Scientist: The site on very short patch repair endonuclease is mostly a helix face where greasy side chains sit among charged ones. How does a minibinder cover the first kind while accommodating the second?

The target is: MSHIRGKETSIEVLVRSYLFRHGLRFRKNDRRYPGHPDVVLPKWRTIVFVNGCFWHVHANCKAFSRPKSNVEFWSVKLMRNGERDRLQHTQLVADGWRVIVVWECELAKPVREARLARLYDQITATPDGQPGIIDDTIPAGSKGEPGAIE

The starting binder, with 64 residues and two helices, is: QYNMGGFSPSLVKKYNKVSEDFDKLLDRVMRKGKATKKEHKEYKEFRKKFKKIFKEMEKELAAQ

Predicted complex (target, then binder):
Amino acid sequence: MSHIRGKETSIEVLVRSYLFRHGLRFRKNDRRYPGHPDVVLPKWRTIVFVNGCFWHVHANCKAFSRPKSNVEFWSVKLMRNGERDRLQHTQLVADGWRVIVVWECELAKPVREARLARLYDQITATPDGQPGIIDDTIPAGSKGEPGAIE
Amino acid sequence: QYNMGGFSPSLVKKYNKVSEDFDKLLDRVMRKGKATKKEHKEYKEFRKKFKKIFKEMEKELAAQ
């Protein structure tokens, strides 16, 4: 939480600014959709979530580590947040949306511009691309099984 | 359409209430720095409650 506060620019603003500069139009922080997505692009039937790694508990994220104290309480918080996110994304996919997840760690300065360029391509690859979840931080073989609860 | 929530109002209300109660417990534990034995048992019950709620939510999604 505090890592991203008071910094030069929030990760949500970085993403929205890039997309706007490159000619995309979108609704921001739209509370009518599950998860109040950061970016909704109706023209491309695409929704983008920009997730803080701590807040959304990015699995196996090397940029941030979980607290070492109160581990069992954190495990419940992790399970709740992860399952909430998964169900919201699954609902959006079922409603015909392509869902793209961009993590805070993917927007660190050394990799930021490449990731934003790739996001643009993921959005514009086809105007009515297949619904699904795109998360570049998940290895290809382990992705795509909604409903896993640990 | 504007109804992107998709879940029954009673199930959403239950999720919100259980989440609120859990967040209060977490806040108490974080202020103290350490959980009591009773609080550890409470976390185990919250885990069970969340698993049940999410299973019900998954059933509602499959029925849509």

Colleague: We can compare variants. Every structure and binding change here is a computational prediction, not an observation.

Scientist: Take phenylalanine in place of Met57, which rests on target Leu87 from the binder's second helix. Does it compromise binding relative to the start?

Colleague: No, it is predicted to match it, so Met57 stays. The ring also lies against Leu87, suggesting that either hydrophobic side chain can cover it.

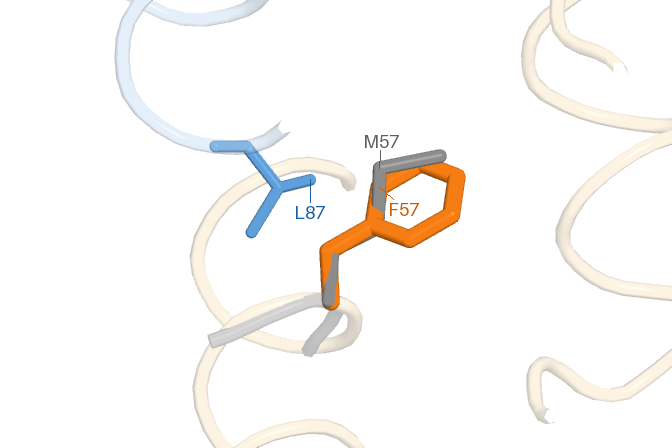
Phenylalanine in place of Met57 beside target Leu87, with the old side chain gray, the new one orange and target residues blue. Here and below, any dashes link polar atoms that lie close in one sampled model; the text follows the consensus of the predictions, so the two can differ.

Scientist: Met4, in the binder's opening loop, touches target Pro34. Would a variant with isoleucine there bind better or worse?

Colleague: Neither; predicted binding is about the same, and Met4 stays. Isoleucine only grazes target Arg84 and Gln88. Contacts along the binder's helices come and go, perhaps balancing out.

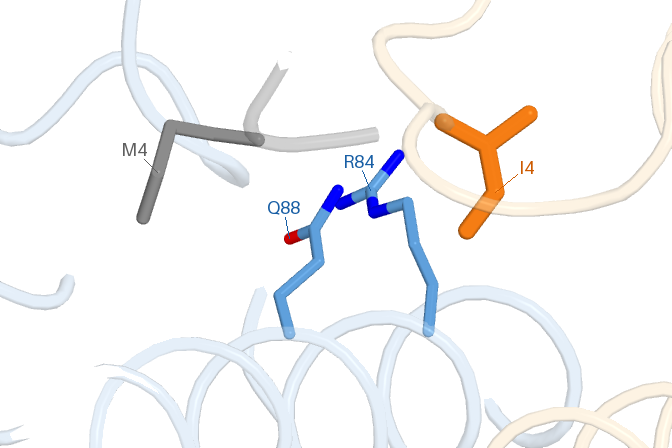
Isoleucine in place of Met4 near target Arg84 and Gln88, with the old binder laid onto the new pose.

Scientist: Phe54, on the second helix, sits among target Met79, Arg80, Glu83, Arg84 and Leu87. Tell me plainly whether isoleucine there helps or harms.

Colleague: It harms predicted binding greatly, so Phe54 stays. The variant cannot be placed reliably on the target. A smaller, branched side chain probably cannot fill the space the ring occupies.

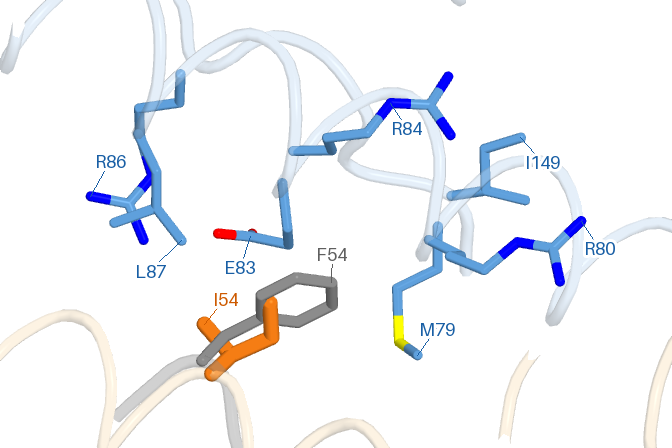
Isoleucine in place of Phe54, with target residues including Met79, Arg80, Glu83, Arg84 and Leu87.

Scientist: Val29, on the first helix, touches target Phe73. Is phenylalanine in its place a neutral change?

Colleague: No, it is predicted to be detrimental, and valine stays. The ring keeps Phe73 and reaches target Asn70, but binder Tyr15 loses target Arg84. Extra bulk here may shift how the helix sits.

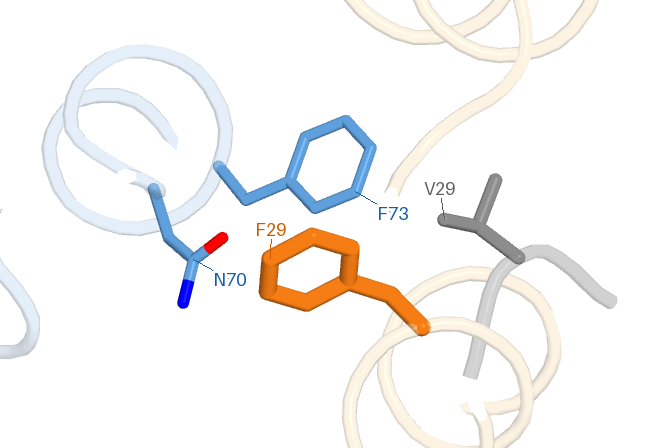
Phenylalanine in place of Val29, beside target Asn70 and Phe73.

Scientist: Glu58, on the second helix, forms a salt bridge with target Arg86. Does asparagine there weaken binding?

Colleague: No, it strengthens predicted binding, making this the best design so far. Asn58 only brushes target Glu83 and Leu87, while binder Asn3 gains a hydrogen bond to target His36 and binder Met4 reaches Leu87. Removing a negative charge near Glu83 may outweigh losing the bridge.

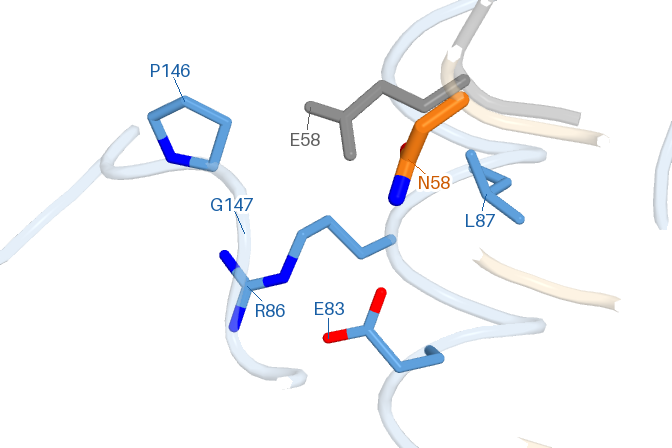
Asparagine in place of Glu58, with target residues including Glu83, Arg86 and Leu87.

Scientist: With Asn58 carried forward, does aspartate in place of Met57, against target Leu87, compromise binding?

Colleague: Yes, severely in the prediction, and no dependable bound arrangement emerges. Met57 stays. Since phenylalanine is tolerated, the likely trouble is putting a short, charged group against a leucine that needs nonpolar cover.

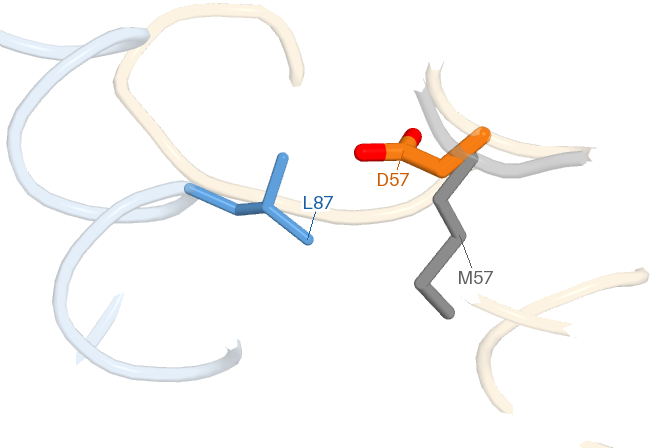
Aspartate in place of Met57 near target Leu87, with the variant laid onto the earlier design's pose.

Scientist: Binder Met4 now lies against target Arg84, Leu87 and Gln88. Would phenylalanine there bind better or worse than the best design so far?

Colleague: About the same, as modelled, so methionine remains. The ring has the same partners and seems an equivalent cover. Elsewhere, binder Asp23 gains a salt bridge to target Lys77, while binder Gly5 loses its backbone hydrogen bond to target Gln91.

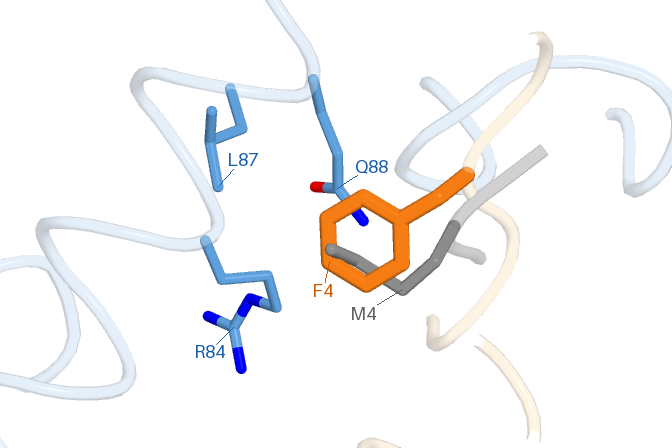
Phenylalanine in place of Met4, beside target Arg84, Leu87 and Gln88.

Scientist: Leu26, on the first helix, touches target Lys77. Does phenylalanine there help or harm?

Colleague: It helps predicted binding, and this becomes the best design so far. Phe26 keeps Lys77 and adds target Phe73 and Trp74, while binder Asp23 pairs with Lys77. Some contacts elsewhere lapse, including binder Asn3's bond to target His36, but joining the target's aromatic rings probably more than compensates.

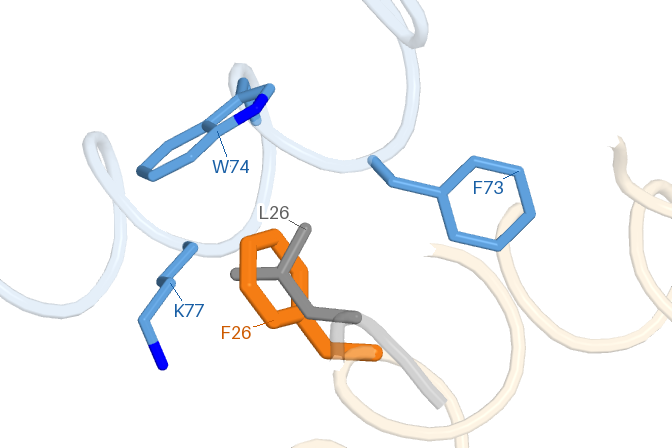
Phenylalanine in place of Leu26, beside target Phe73, Trp74 and Lys77.

Scientist: One turn away, binder Phe22 rests on target Val76 and Lys77. Is isoleucine there neutral?

Colleague: No, it is predicted to be highly detrimental, so Phe22 stays. Isoleucine holds Val76 but loses Lys77, although binder His40 gains target Phe73. The ring's reach and flat face seem necessary to span this stretch.

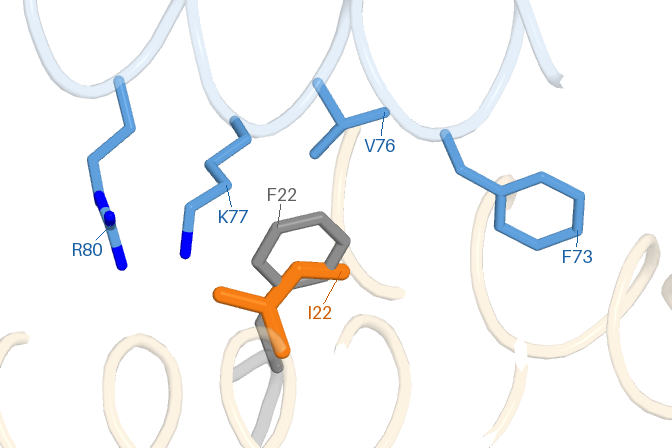
Isoleucine in place of Phe22, with target Phe73, Val76, Lys77 and Arg80.

Scientist: Tyr43, on the second helix, contacts target Glu72, Phe73 and Val76. Does valine in its place weaken binding?

Colleague: No, computed binding is stronger, so Val43 joins Phe26 and Asn58 in the best design so far. Valine keeps the same partners, and binder His40 gains target Phe73. A compact side chain may let the helix settle more comfortably, though the contacts alone don't establish that.

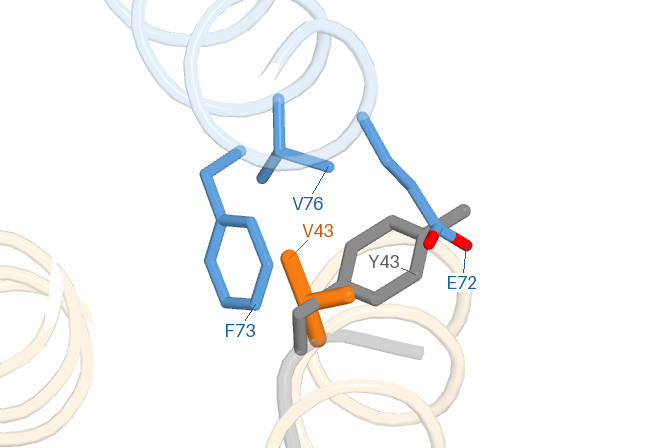
Valine in place of Tyr43, beside target Glu72, Phe73 and Val76.

Scientist: Ala35, in the loop between the binder's helices, touches target Phe73. Does leucine there compromise binding?

Colleague: Yes, it is predicted to, and alanine stays. Leucine reaches target Asn70 as well as Phe73, but binder Met30 and Gly33 lose Asn70, and binder His40 loses Phe73. It probably crowds its neighbours aside.

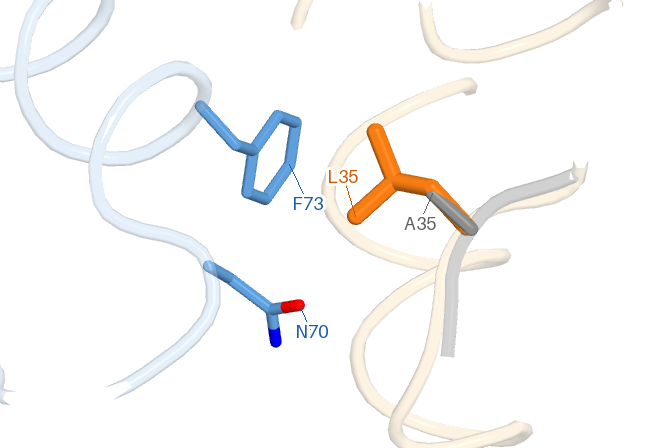
Leucine in place of Ala35, beside target Asn70 and Phe73.

Scientist: Leu25, on the first helix, also touches target Phe73. Would the glycine variant bind better or worse?

Colleague: Neither, by the prediction, and Leu25 stays. Glycine makes no lasting contact with the target. Other binder residues surround Phe73, which may make this side chain dispensable.

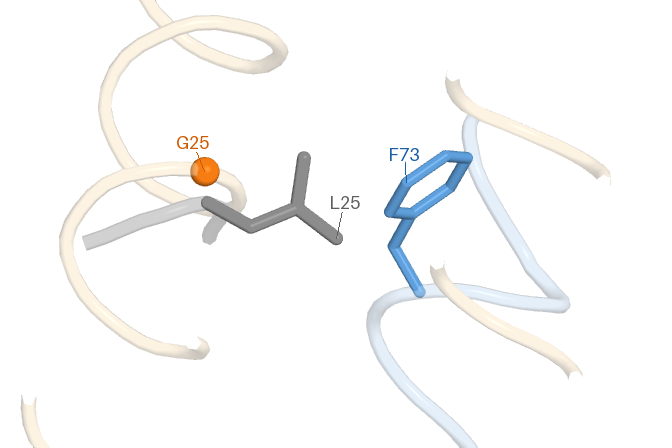
Glycine in place of Leu25, near target Phe73.

Scientist: And tyrosine in place of that same Leu25, beside target Phe73? Tell me plainly whether it helps or harms.

Colleague: Neither, really; expected binding is similar, so leucine remains. Tyrosine keeps the Phe73 contact, which binder Met30 gains and His40 loses. With both glycine and tyrosine tolerated, this position looks peripheral.

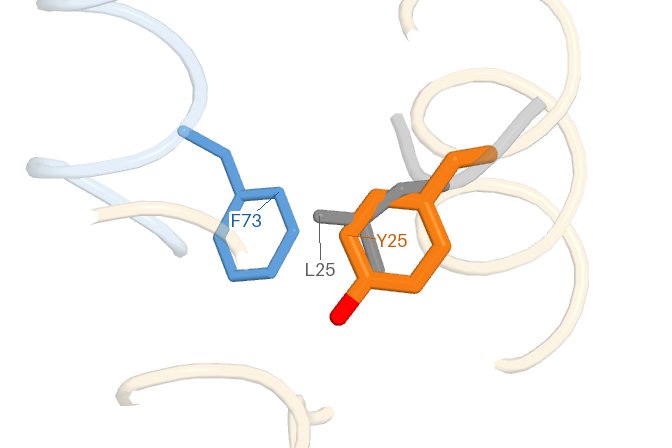
Tyrosine in place of Leu25, near target Phe73.

Scientist: Phe7, in the opening loop, leans on target Leu87 and Gln91. Is valine there a neutral change?

Colleague: Yes, it is predicted to be neutral, and Phe7 stays. Valine has no consistent target partner. Binder Gly5 loses its bond to Gln91, but binder Leu61 comes into contact with that residue, perhaps compensating.

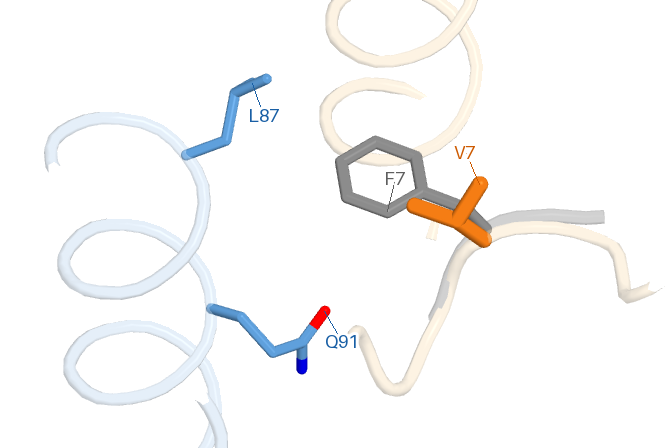
Valine in place of Phe7, near target Leu87 and Gln91.

Scientist: Back at the connecting loop, does valine in place of Ala35, against target Phe73, weaken binding?

Colleague: No, modelled binding looks unaffected, and alanine remains. Valine keeps Phe73. Binder Gly33 and His40 lose the same contacts as with leucine, but binder Met30 holds on to target Asn70. There seems to be room for a modest enlargement.

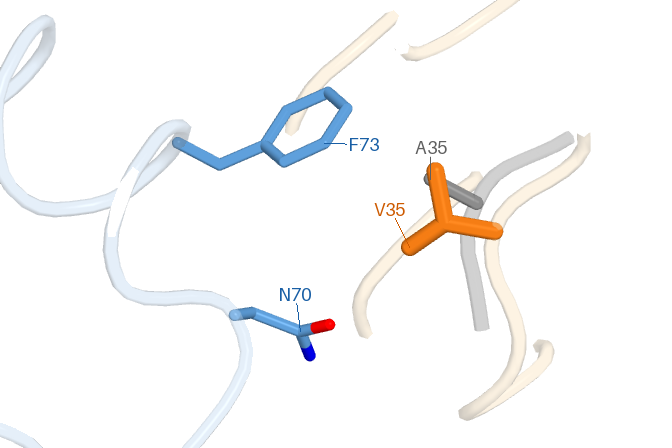
Valine in place of Ala35, beside target Asn70 and Phe73.

Scientist: Asn3, in the opening loop, hydrogen-bonds to the backbone of target Arg32 and touches target Tyr33. Does glycine there compromise binding?

Colleague: No, it is predicted to match the best design so far, which keeps Asn3. Glycine makes a backbone-to-backbone hydrogen bond with target Gly35, and the backbone of binder Tyr2 bonds to target Gln88. The loop apparently trades one set of polar contacts for another.

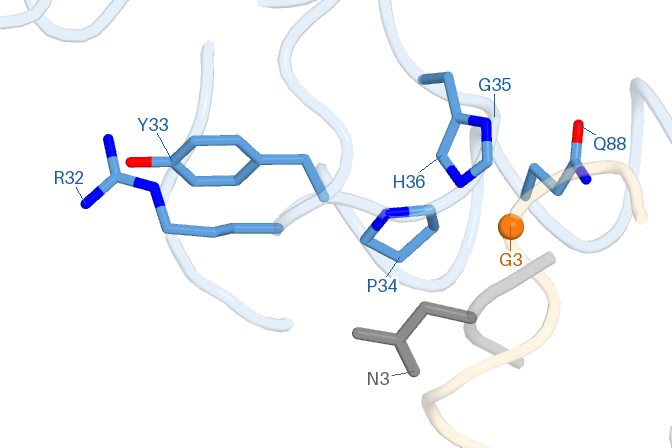
Glycine in place of Asn3, with target Arg32, Tyr33, Pro34, Gly35, His36 and Gln88.

Scientist: Which design ranks best overall?

Colleague: The one with phenylalanine in place of Leu26, valine in place of Tyr43 and asparagine in place of Glu58. It is predicted to bind far better than the start, with a confidently modelled interface.

Its sequence is: QYNMGGFSPSLVKKYNKVSEDFDKLFDRVMRKGKATKKEHKEVKEFRKKFKKIFKEMNKELAAQ

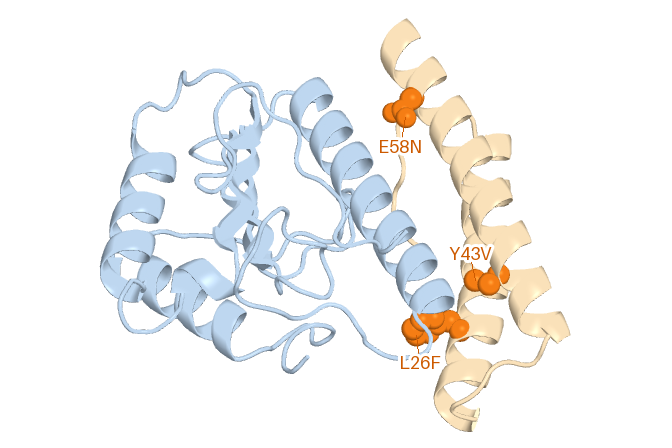
The whole final complex, with the target pale blue, the binder pale orange and the side chains that differ from the start as orange spheres.

Scientist: So what does this target want from a binder?

Colleague: The predictions favor aromatic rings along the target helix. Binder Phe22 covers target Val76, Lys77 and Arg80; binder Phe26 meets target Phe73, Trp74 and Lys77; and binder Phe54 lies among target Met79, Arg80, Glu83 and Leu87. Long charged side chains have hydrocarbon stems, so they too offer a surface for a ring.

On the binder's second helix, the predictions also favor compact valine at 43, a hydrophobic residue at 57, and neutral asparagine at 58, which hydrogen-bonds to target Arg86 in the final design. Salt bridges flank this core, from binder Asp23 to target Lys77 and Arg80 and from binder Lys44 to target Glu72, though no variant tests them directly. Binder positions 3, 4, 7 and 25 tolerate the edits tried without benefit.

For predicted binding, avoid isoleucine at binder positions 22 or 54, aspartate at 57, and too much bulk near target Asn70, where position 29 prefers valine to phenylalanine and position 35 accepts alanine or valine but fares worse with leucine.